Designing a minibinder for KdsD, one edit at a time

The target is arabinose 5-phosphate isomerase KdsD from Gammaproteobacteria.

Target sequence: MLLRVSDLMHQGDRLPRVASGSPLRDALLEITRQGLGFTCVVDPDDRLVGVYTDGDLRRTLDQHADLSGLKVDDVMTAPGKRISPDTLAAEAVRIMEDNRITALAVVDDEGHPVGALHMHDLLASGVI

Starting binder: MSEELTEEERDREWIMRLMPFFAEVIEQVAEELREQGKEVTDENLDEALNEAHRYLKEHFGNPEEAMEAFEEFKRERQ

Predicted complex (target, then binder):
Amino acid sequence: MLLRVSDLMHQGDRLPRVASGSPLRDALLEITRQGLGFTCVVDPDDRLVGVYTDGDLRRTLDQHADLSGLKVDDVMTAPGKRISPDTLAAEAVRIMEDNRITALAVVDDEGHPVGALHMHDLLASGVI
Amino acid sequence: MSEELTEEERDREWIMRLMPFFAEVIEQVAEELREQGKEVTDENLDEALNEAHRYLKEHFGNPEEAMEAFEEFKRERQ
């Protein structure tokens, strides 16, 4: 069976996102609330401008003794790896493995986040 | 995966254990401020975040000890 990312992705209220310019603490709250280990960062037009991940958190804690005043944009991965909802699930696995990441933002043709995909979703589906 | 974790796998597990800690500290401080009738401000929340960060750095390198420090940090703020 050929599953696509759109068949497995978290969407709607389950899509982790914060606005560009948000305080870092808001990104941490969103990541924890959604439980996917990352959040999308979007501009005022709702276009993906970056992602903030668990790896970014590790680097933030290592590189900054004082977290005051940090915005998510100061410490995020930009532009961030992204995929289409039409991407085959098996291809998403390869992308995650090749880039050593466990989650991906899913964007439409206009660059708007429409979903989030985690390695656990791929495992649960039987793709891997 | 059933054997010894790689350094990368240990780091990821460690970070995943810490993410709820920061969220709980932020939420706890916000609730304490509201109970005192005080405004929740960026400065208050950032100060709490930095206290939590400093506390964890003192116990950094051992996830179990970090979790114990986290529980103690929460008790001291109550």

The structures, contacts and binding changes described here are all computed by models; none has been measured.

1. Trial 1. For binding to the target, is the E27N variant an upgrade or a downgrade against the baseline, here the starting design?
Result: Neither; a sideways move, by prediction. E27 sits on the binder's helix 1 and packs on the target's L29. N27 is shorter and only grazes that leucine. The lost contact seems to matter little, perhaps because a charged side chain gains little from a greasy neighbor. The baseline keeps E27.

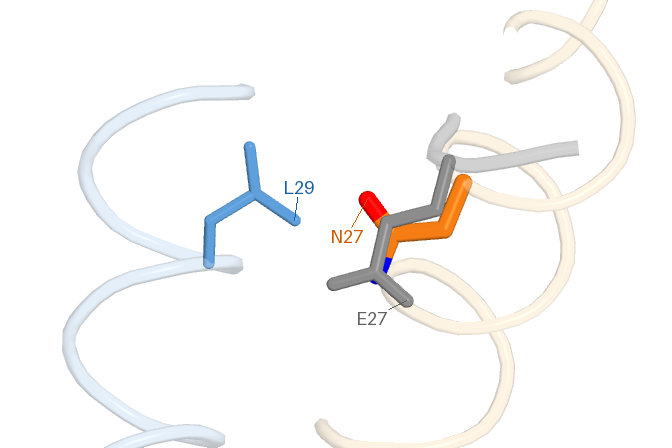
Close-up of E27N beside the target's L29, with the old side chain in gray, the new one in orange and the target in blue. In every panel, a dashed line is a polar contact in that particular model; the description keeps to bonds found in a majority of the models.

2. Trial 2. How would you describe the impact of A23T plus I26W on binding?
Result: Negative, most likely, and by a large margin. Both residues are on helix 1: A23 packs on the target's T32, and I26 packs on R25 and L29. With the pair in place, the model no longer gives a binding pose it trusts, so there are no new contacts to read. Both new side chains are larger, which suggests crowding, but the trial can't say which one does the harm. The baseline keeps A23 and I26.

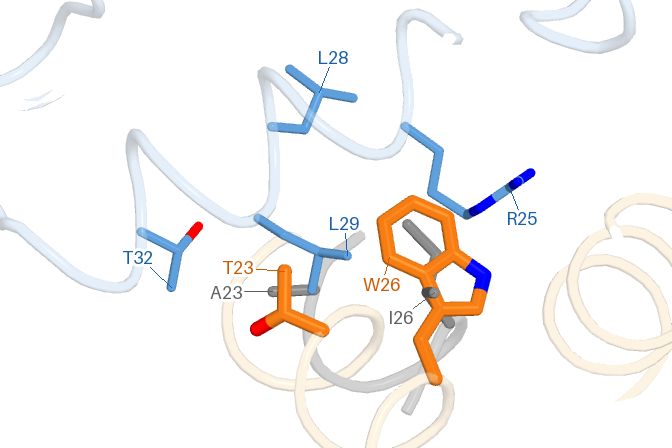
Close-up of A23T and I26W near the target's R25, L28, L29 and T32.

3. Trial 3. Is binding impaired by M16R?
Result: Not at all; it's predicted to be enhanced. M16, on helix 1, packs on the target's G37. R16 gives that up and makes only light contact with D54. Nearby, the binder's M19 picks up the target's L28, while I15 lets go of L57. A positive charge near the acidic D54 may help, though so slight a contact is thin evidence. R16 joins the baseline.

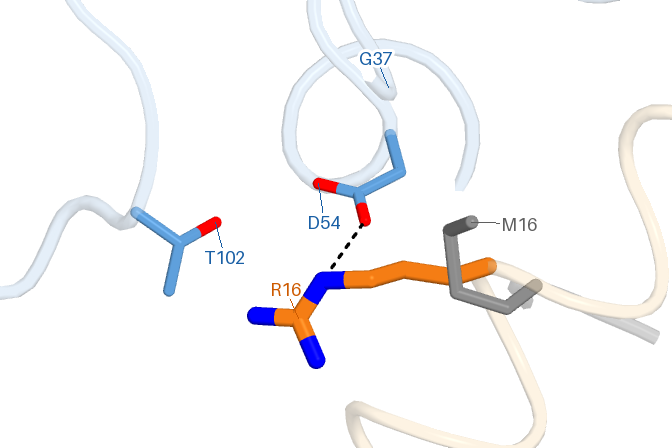
Close-up of M16R near the target's G37, D54 and T102.

4. Trial 4. For binding to the target, is the R16M, P20K variant an upgrade or a downgrade?
Result: Neither; the model expects a sideways move. M16 returns to packing on the target's G37, and K20, also on helix 1, packs on T32, which P20 only brushes. The binder's R12 regains a salt bridge with D54 and packs on T102, and I15 recovers L57. Against that, M19 loses L28 and F60 loses L61. These gains and losses may roughly cancel. The baseline keeps R16 and P20.

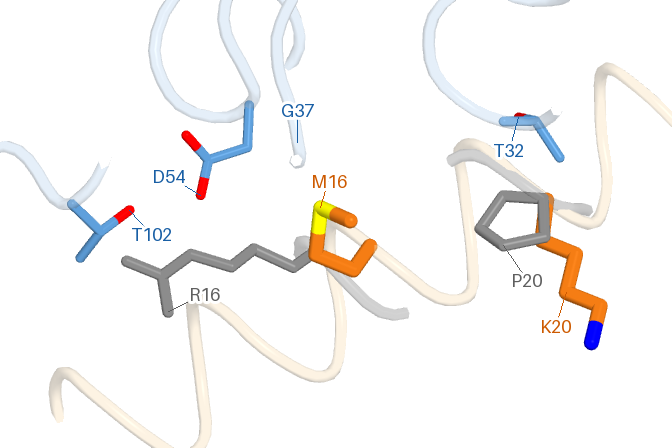
Close-up of R16M and P20K near the target's T32, G37, D54 and T102.

5. Trial 5. How would you describe the impact of A23L on binding?
Result: Negative, most likely, and severely so. A23 packs on the target's T32 from helix 1. With leucine there, the model loses confidence in the binding pose altogether. This edit stands alone, so the predicted loss belongs to position 23. Leucine is much bulkier than alanine, and the likely reason is that the space facing T32 is too small for it. The baseline keeps A23.

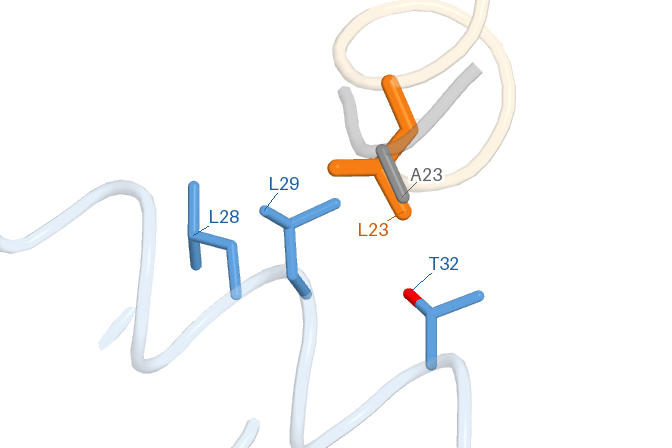
Close-up of A23L near the target's L28, L29 and T32.

6. Trial 6. Is binding impaired by M19R plus P20R?
Result: No; it's predicted to be greatly enhanced. M19, in the middle of helix 1, packs on the target's L28, I31, D54 and L57. R19 still packs on I31 and L57, and adds a salt bridge with D54 and a hydrogen bond to T32. R20 only skims T32, much as P20 does. The new charge pairing at position 19 is the likelier source of the gain, but the two edits arrive together, so this trial doesn't prove it. R19 and R20 both join the baseline.

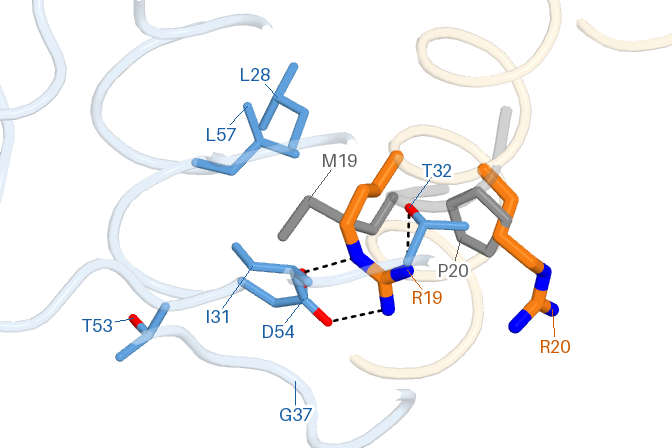
Close-up of M19R and P20R near the target's L28, I31, T32, D54 and L57.

7. Trial 7. For binding to the target, is the R19F, E27F variant an upgrade or a downgrade?
Result: A downgrade, and a large one, by prediction. F19 touches more of the target than R19 does, packing on L28, I31, G37, D54 and L57, but it can't form the salt bridge with D54. F27 packs on L29, as E27 does. The binder's E8 also loses its salt bridge with the target's R100. Losing charge pairing may outweigh the added packing, though the two edits can't be separated. The baseline keeps R19 and E27.

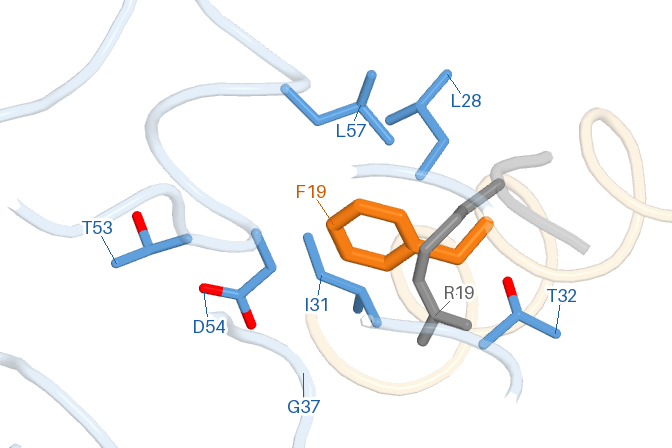
Close-up of R19F near the target's L28, I31, G37, D54 and L57.

8. Trial 8. How would you describe the impact of R19M on binding?
Result: Negative, most likely, and strongly so. M19 packs on the target's L28, I31, D54 and L57, but the salt bridge with D54 and the hydrogen bond to T32 are gone. The binder's I15 also loses L57, and L49 loses L28. Here position 19 changes alone, on a binder that already has R20, so the arginine at 19 matters in its own right. Its charge opposite D54 is the probable reason. The baseline keeps R19.

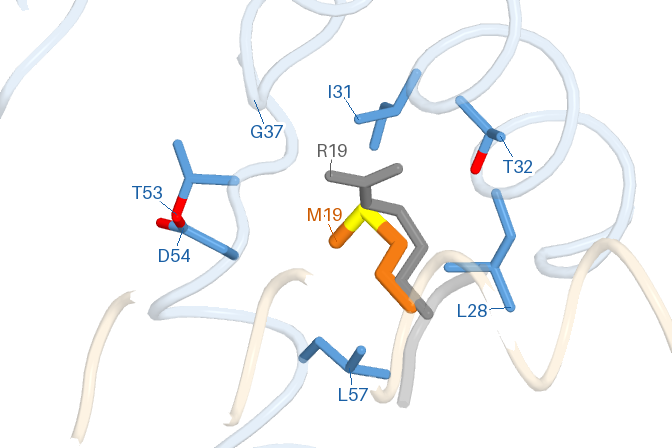
Close-up of R19M near the target's L28, I31, T32, D54 and L57.

9. Trial 9. Is binding impaired by R19A plus K57R?
Result: Yes, impaired, the model predicts. A19 keeps only a hydrogen bond from its own backbone to the target's T32. On helix 2, R57 does better than K57, which just grazes A65: it packs on A65 and bonds to that residue's backbone. That gain doesn't rescue the design. Alanine has neither the length nor the charge to replace R19, which probably accounts for the loss. The baseline keeps R19 and K57.

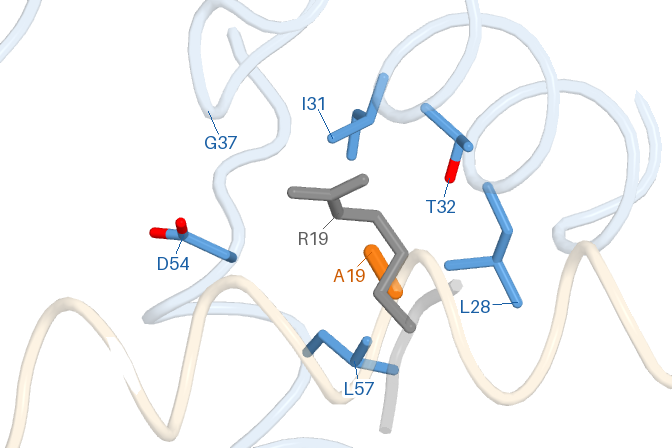
Close-up of R19A near the target's L28, I31, T32, D54 and L57.

10. Trial 10. For binding to the target, is the A23E, D42Q variant an upgrade or a downgrade?
Result: A downgrade, predicted to be a large one. A23 packs on the target's T32, while D42, on helix 2, packs on R25 and forms a salt bridge with it. With both changed, no trustworthy pose remains. Glutamate is bulkier than alanine, and glutamine lacks the charge that pairs with R25; either could be responsible. The baseline keeps A23 and D42.

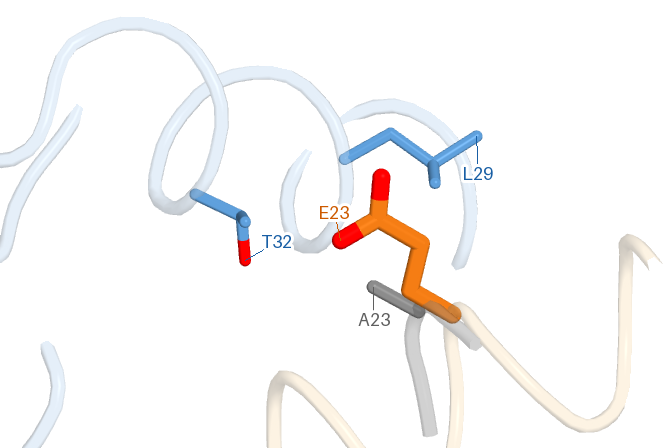
Close-up of A23E near the target's L29 and T32.

11. Trial 11. How would you describe the impact of R16L plus I26V on binding?
Result: Negative, most likely. L16 touches the target's D54 as lightly as R16 does, but without a positive charge. V26 only grazes R25 and L29, where I26 packs on both. Valine is smaller than isoleucine, so thinner packing is one plausible cause, with the lost charge at 16 another. The baseline keeps R16 and I26.

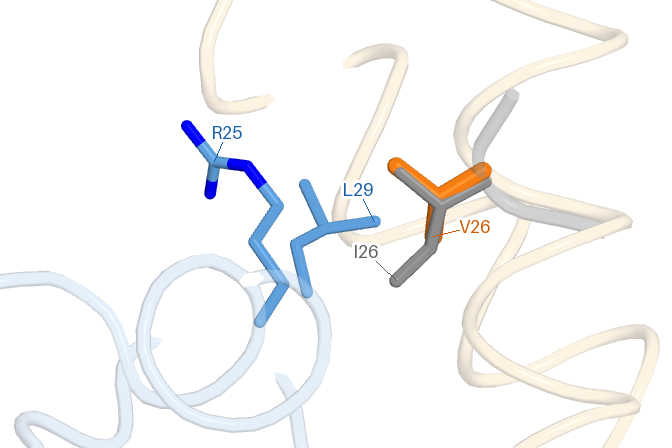
Close-up of I26V near the target's R25 and L29.

12. Trial 12. Is binding impaired by R19D plus N50D?
Result: Yes, impaired, and badly, by prediction. D19 puts a negative charge close to the target's D54, where R19 makes a salt bridge. On helix 2, N50 hydrogen-bonds to D66 and packs on D66 and L67; D50 gains bonds to S68 but sits close to the like-charged D66. Repulsion at one or both sites is the natural inference. The baseline keeps R19 and N50.

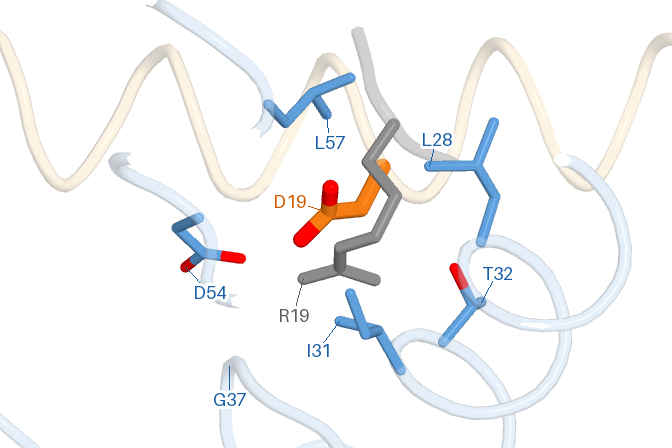
Close-up of R19D near the target's L28, I31, T32, D54 and L57.

13. Trial 13. For binding to the target, is the I15F, R20Y variant an upgrade or a downgrade?
Result: A downgrade, the model suggests. On helix 1, F15 keeps I15's packing on the target's D54, L57 and R58 and adds L61, while Y20 packs on T32, which R20 only skims. Elsewhere the binder's E8 loses its salt bridge with R100, L18 loses L61 and E27 loses L29. Both edited positions gain contact, so the local picture doesn't explain the result. The baseline keeps I15 and R20.

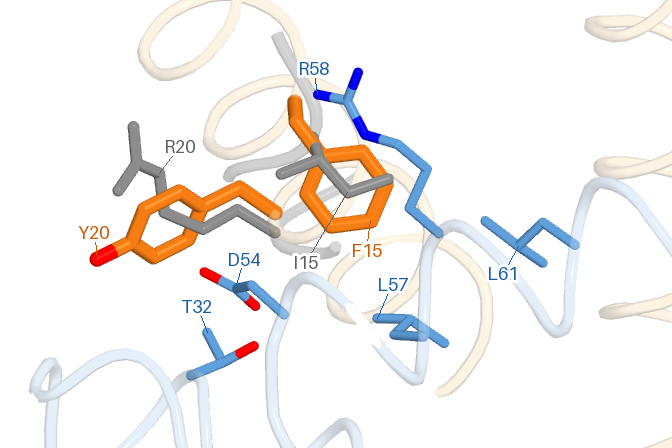
Close-up of I15F and R20Y near the target's T32, D54, L57, R58 and L61.

14. Trial 14. How would you describe the impact of N50H plus H53I on binding?
Result: Negligible, most likely. Both positions are on helix 2. H50 keeps the hydrogen bond to the target's D66 but loses L67. I53 packs on D66 and L67, where H53 packs on L61, A65 and L67. The bond to D66 survives, which may be why little changes. The baseline keeps N50 and H53.

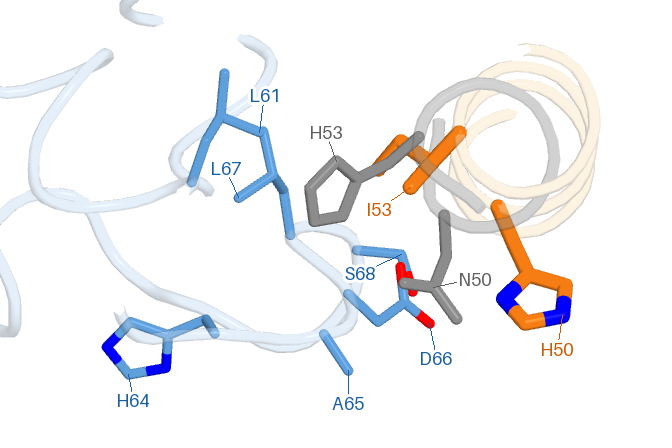
Close-up of N50H and H53I near the target's L61, A65, D66 and L67.

15. Trial 15. Is binding impaired by R19F plus H53Y?
Result: Yes, and heavily, according to the model. F19 packs on the target's L28, I31, D54 and L57 but again gives up the salt bridge with D54. Y53 gains contacts, packing on L61, H64, A65, D66 and L67 and bonding to the backbone of T60 and H64. More contact at 53 doesn't offset the loss, for which the missing charge at 19 is the likelier cause. The baseline keeps R19 and H53.

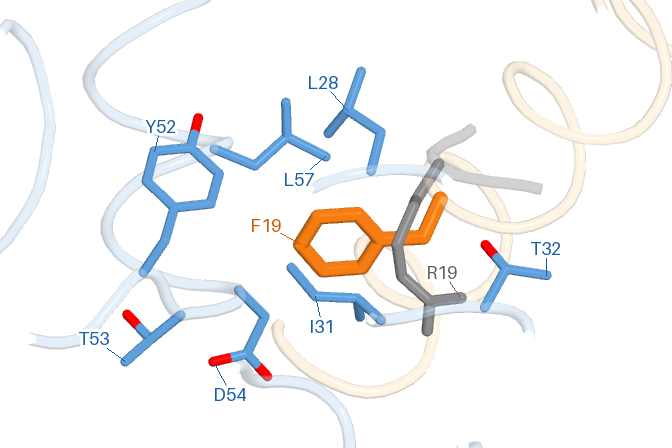
Close-up of R19F near the target's L28, I31, D54 and L57.

16. Trial 16. For binding to the target, is the N50R, F70M variant an upgrade or a downgrade?
Result: An upgrade, by prediction. R50 swaps N50's hydrogen bond to the target's D66 for a salt bridge, and also packs on S68 and bonds to it. Position 70, on helix 3, has no steady contact with the target before or after. Pairing opposite charges at D66 is the plausible reason, although F70M is never tested apart from it. R50 and M70 both join the baseline.

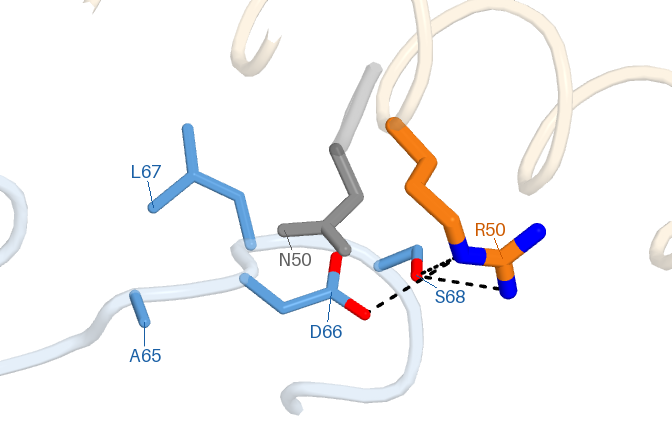
Close-up of N50R near the target's A65, D66, L67 and S68.

17. Trial 17. How would you describe the impact of T6S plus H53V on binding?
Result: Negligible, most likely. Position 6 lies in a loop and makes no steady contact with the target in either form. V53 keeps H53's packing on L67 but loses L61, A65 and a hydrogen bond to A65's backbone. The binder's K57 gains bonds to the backbone of L61 and H64, which may compensate. The baseline keeps T6 and H53.

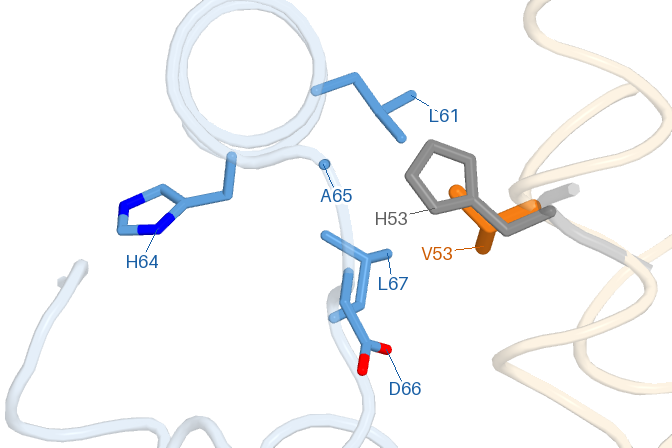
Close-up of H53V near the target's L61, H64, A65, D66 and L67.

18. Trial 18. Is binding impaired by D11E plus H53L?
Result: No, it's predicted to be preserved. On helix 1, D11 forms a salt bridge with the target's R58; E11 packs on R58 without one. L53 packs on D66 alone, giving up H53's other contacts. Despite these losses the prediction barely moves, and the contacts don't show why. The baseline keeps D11 and H53.

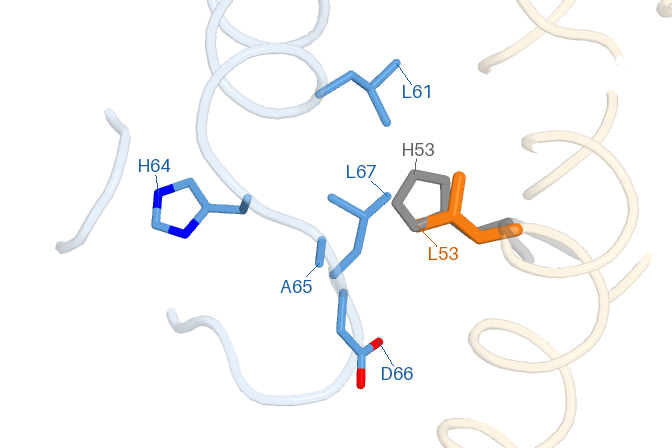
Close-up of H53L near the target's L61, H64, A65, D66 and L67.

The overall best is therefore the baseline from trial 16, the starting design with M16R, M19R, P20R, N50R and F70M. It is predicted to be far better than the start.

Final binder: MSEELTEEERDREWIRRLRRFFAEVIEQVAEELREQGKEVTDENLDEALREAHRYLKEHFGNPEEAMEAMEEFKRERQ

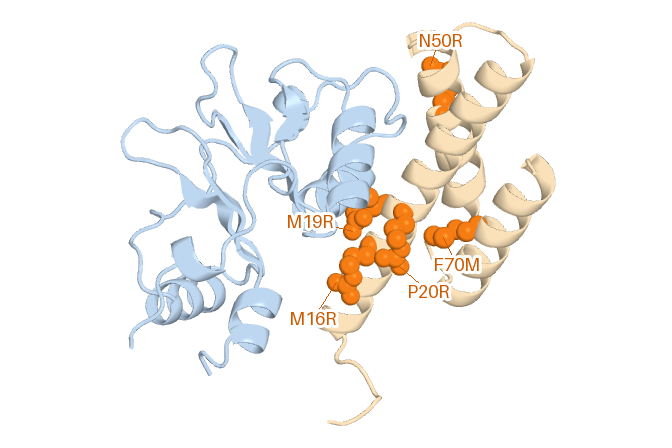
The whole final complex, with the target in pale blue, the binder in pale orange and the side chains that differ from the start as orange spheres.

What this target wants from a binder

The predictions favor a two-helix interface with positive charge aimed at the target's acidic residues. The clearest case is position 19, where arginine packs on I31 and L57 while pairing with D54. Methionine alone there is much worse, and phenylalanine, alanine and aspartate all appear in losing variants. Position 50 points the same way: arginine pairs with D66, asparagine and histidine seem serviceable, and aspartate appears only in a losing pair. Arginine at 16 helps on its own, but the reason is less clear.

Position 23 should stay small. Leucine alone costs the model its confident pose, and threonine and glutamate do no better in combination. Isoleucine at 26 looks worth keeping against R25 and L29, though tryptophan and valine were tried only alongside other edits. Acidic residues at 42 and 46 suit the target's R25, but that rests mainly on their contacts. Positions 27 and 53 look more forgiving.

What to avoid, then, is bulk at 23, negative charge facing D54 or D66, and trading the arginine at 19 for greasy contact, however much surface it covers.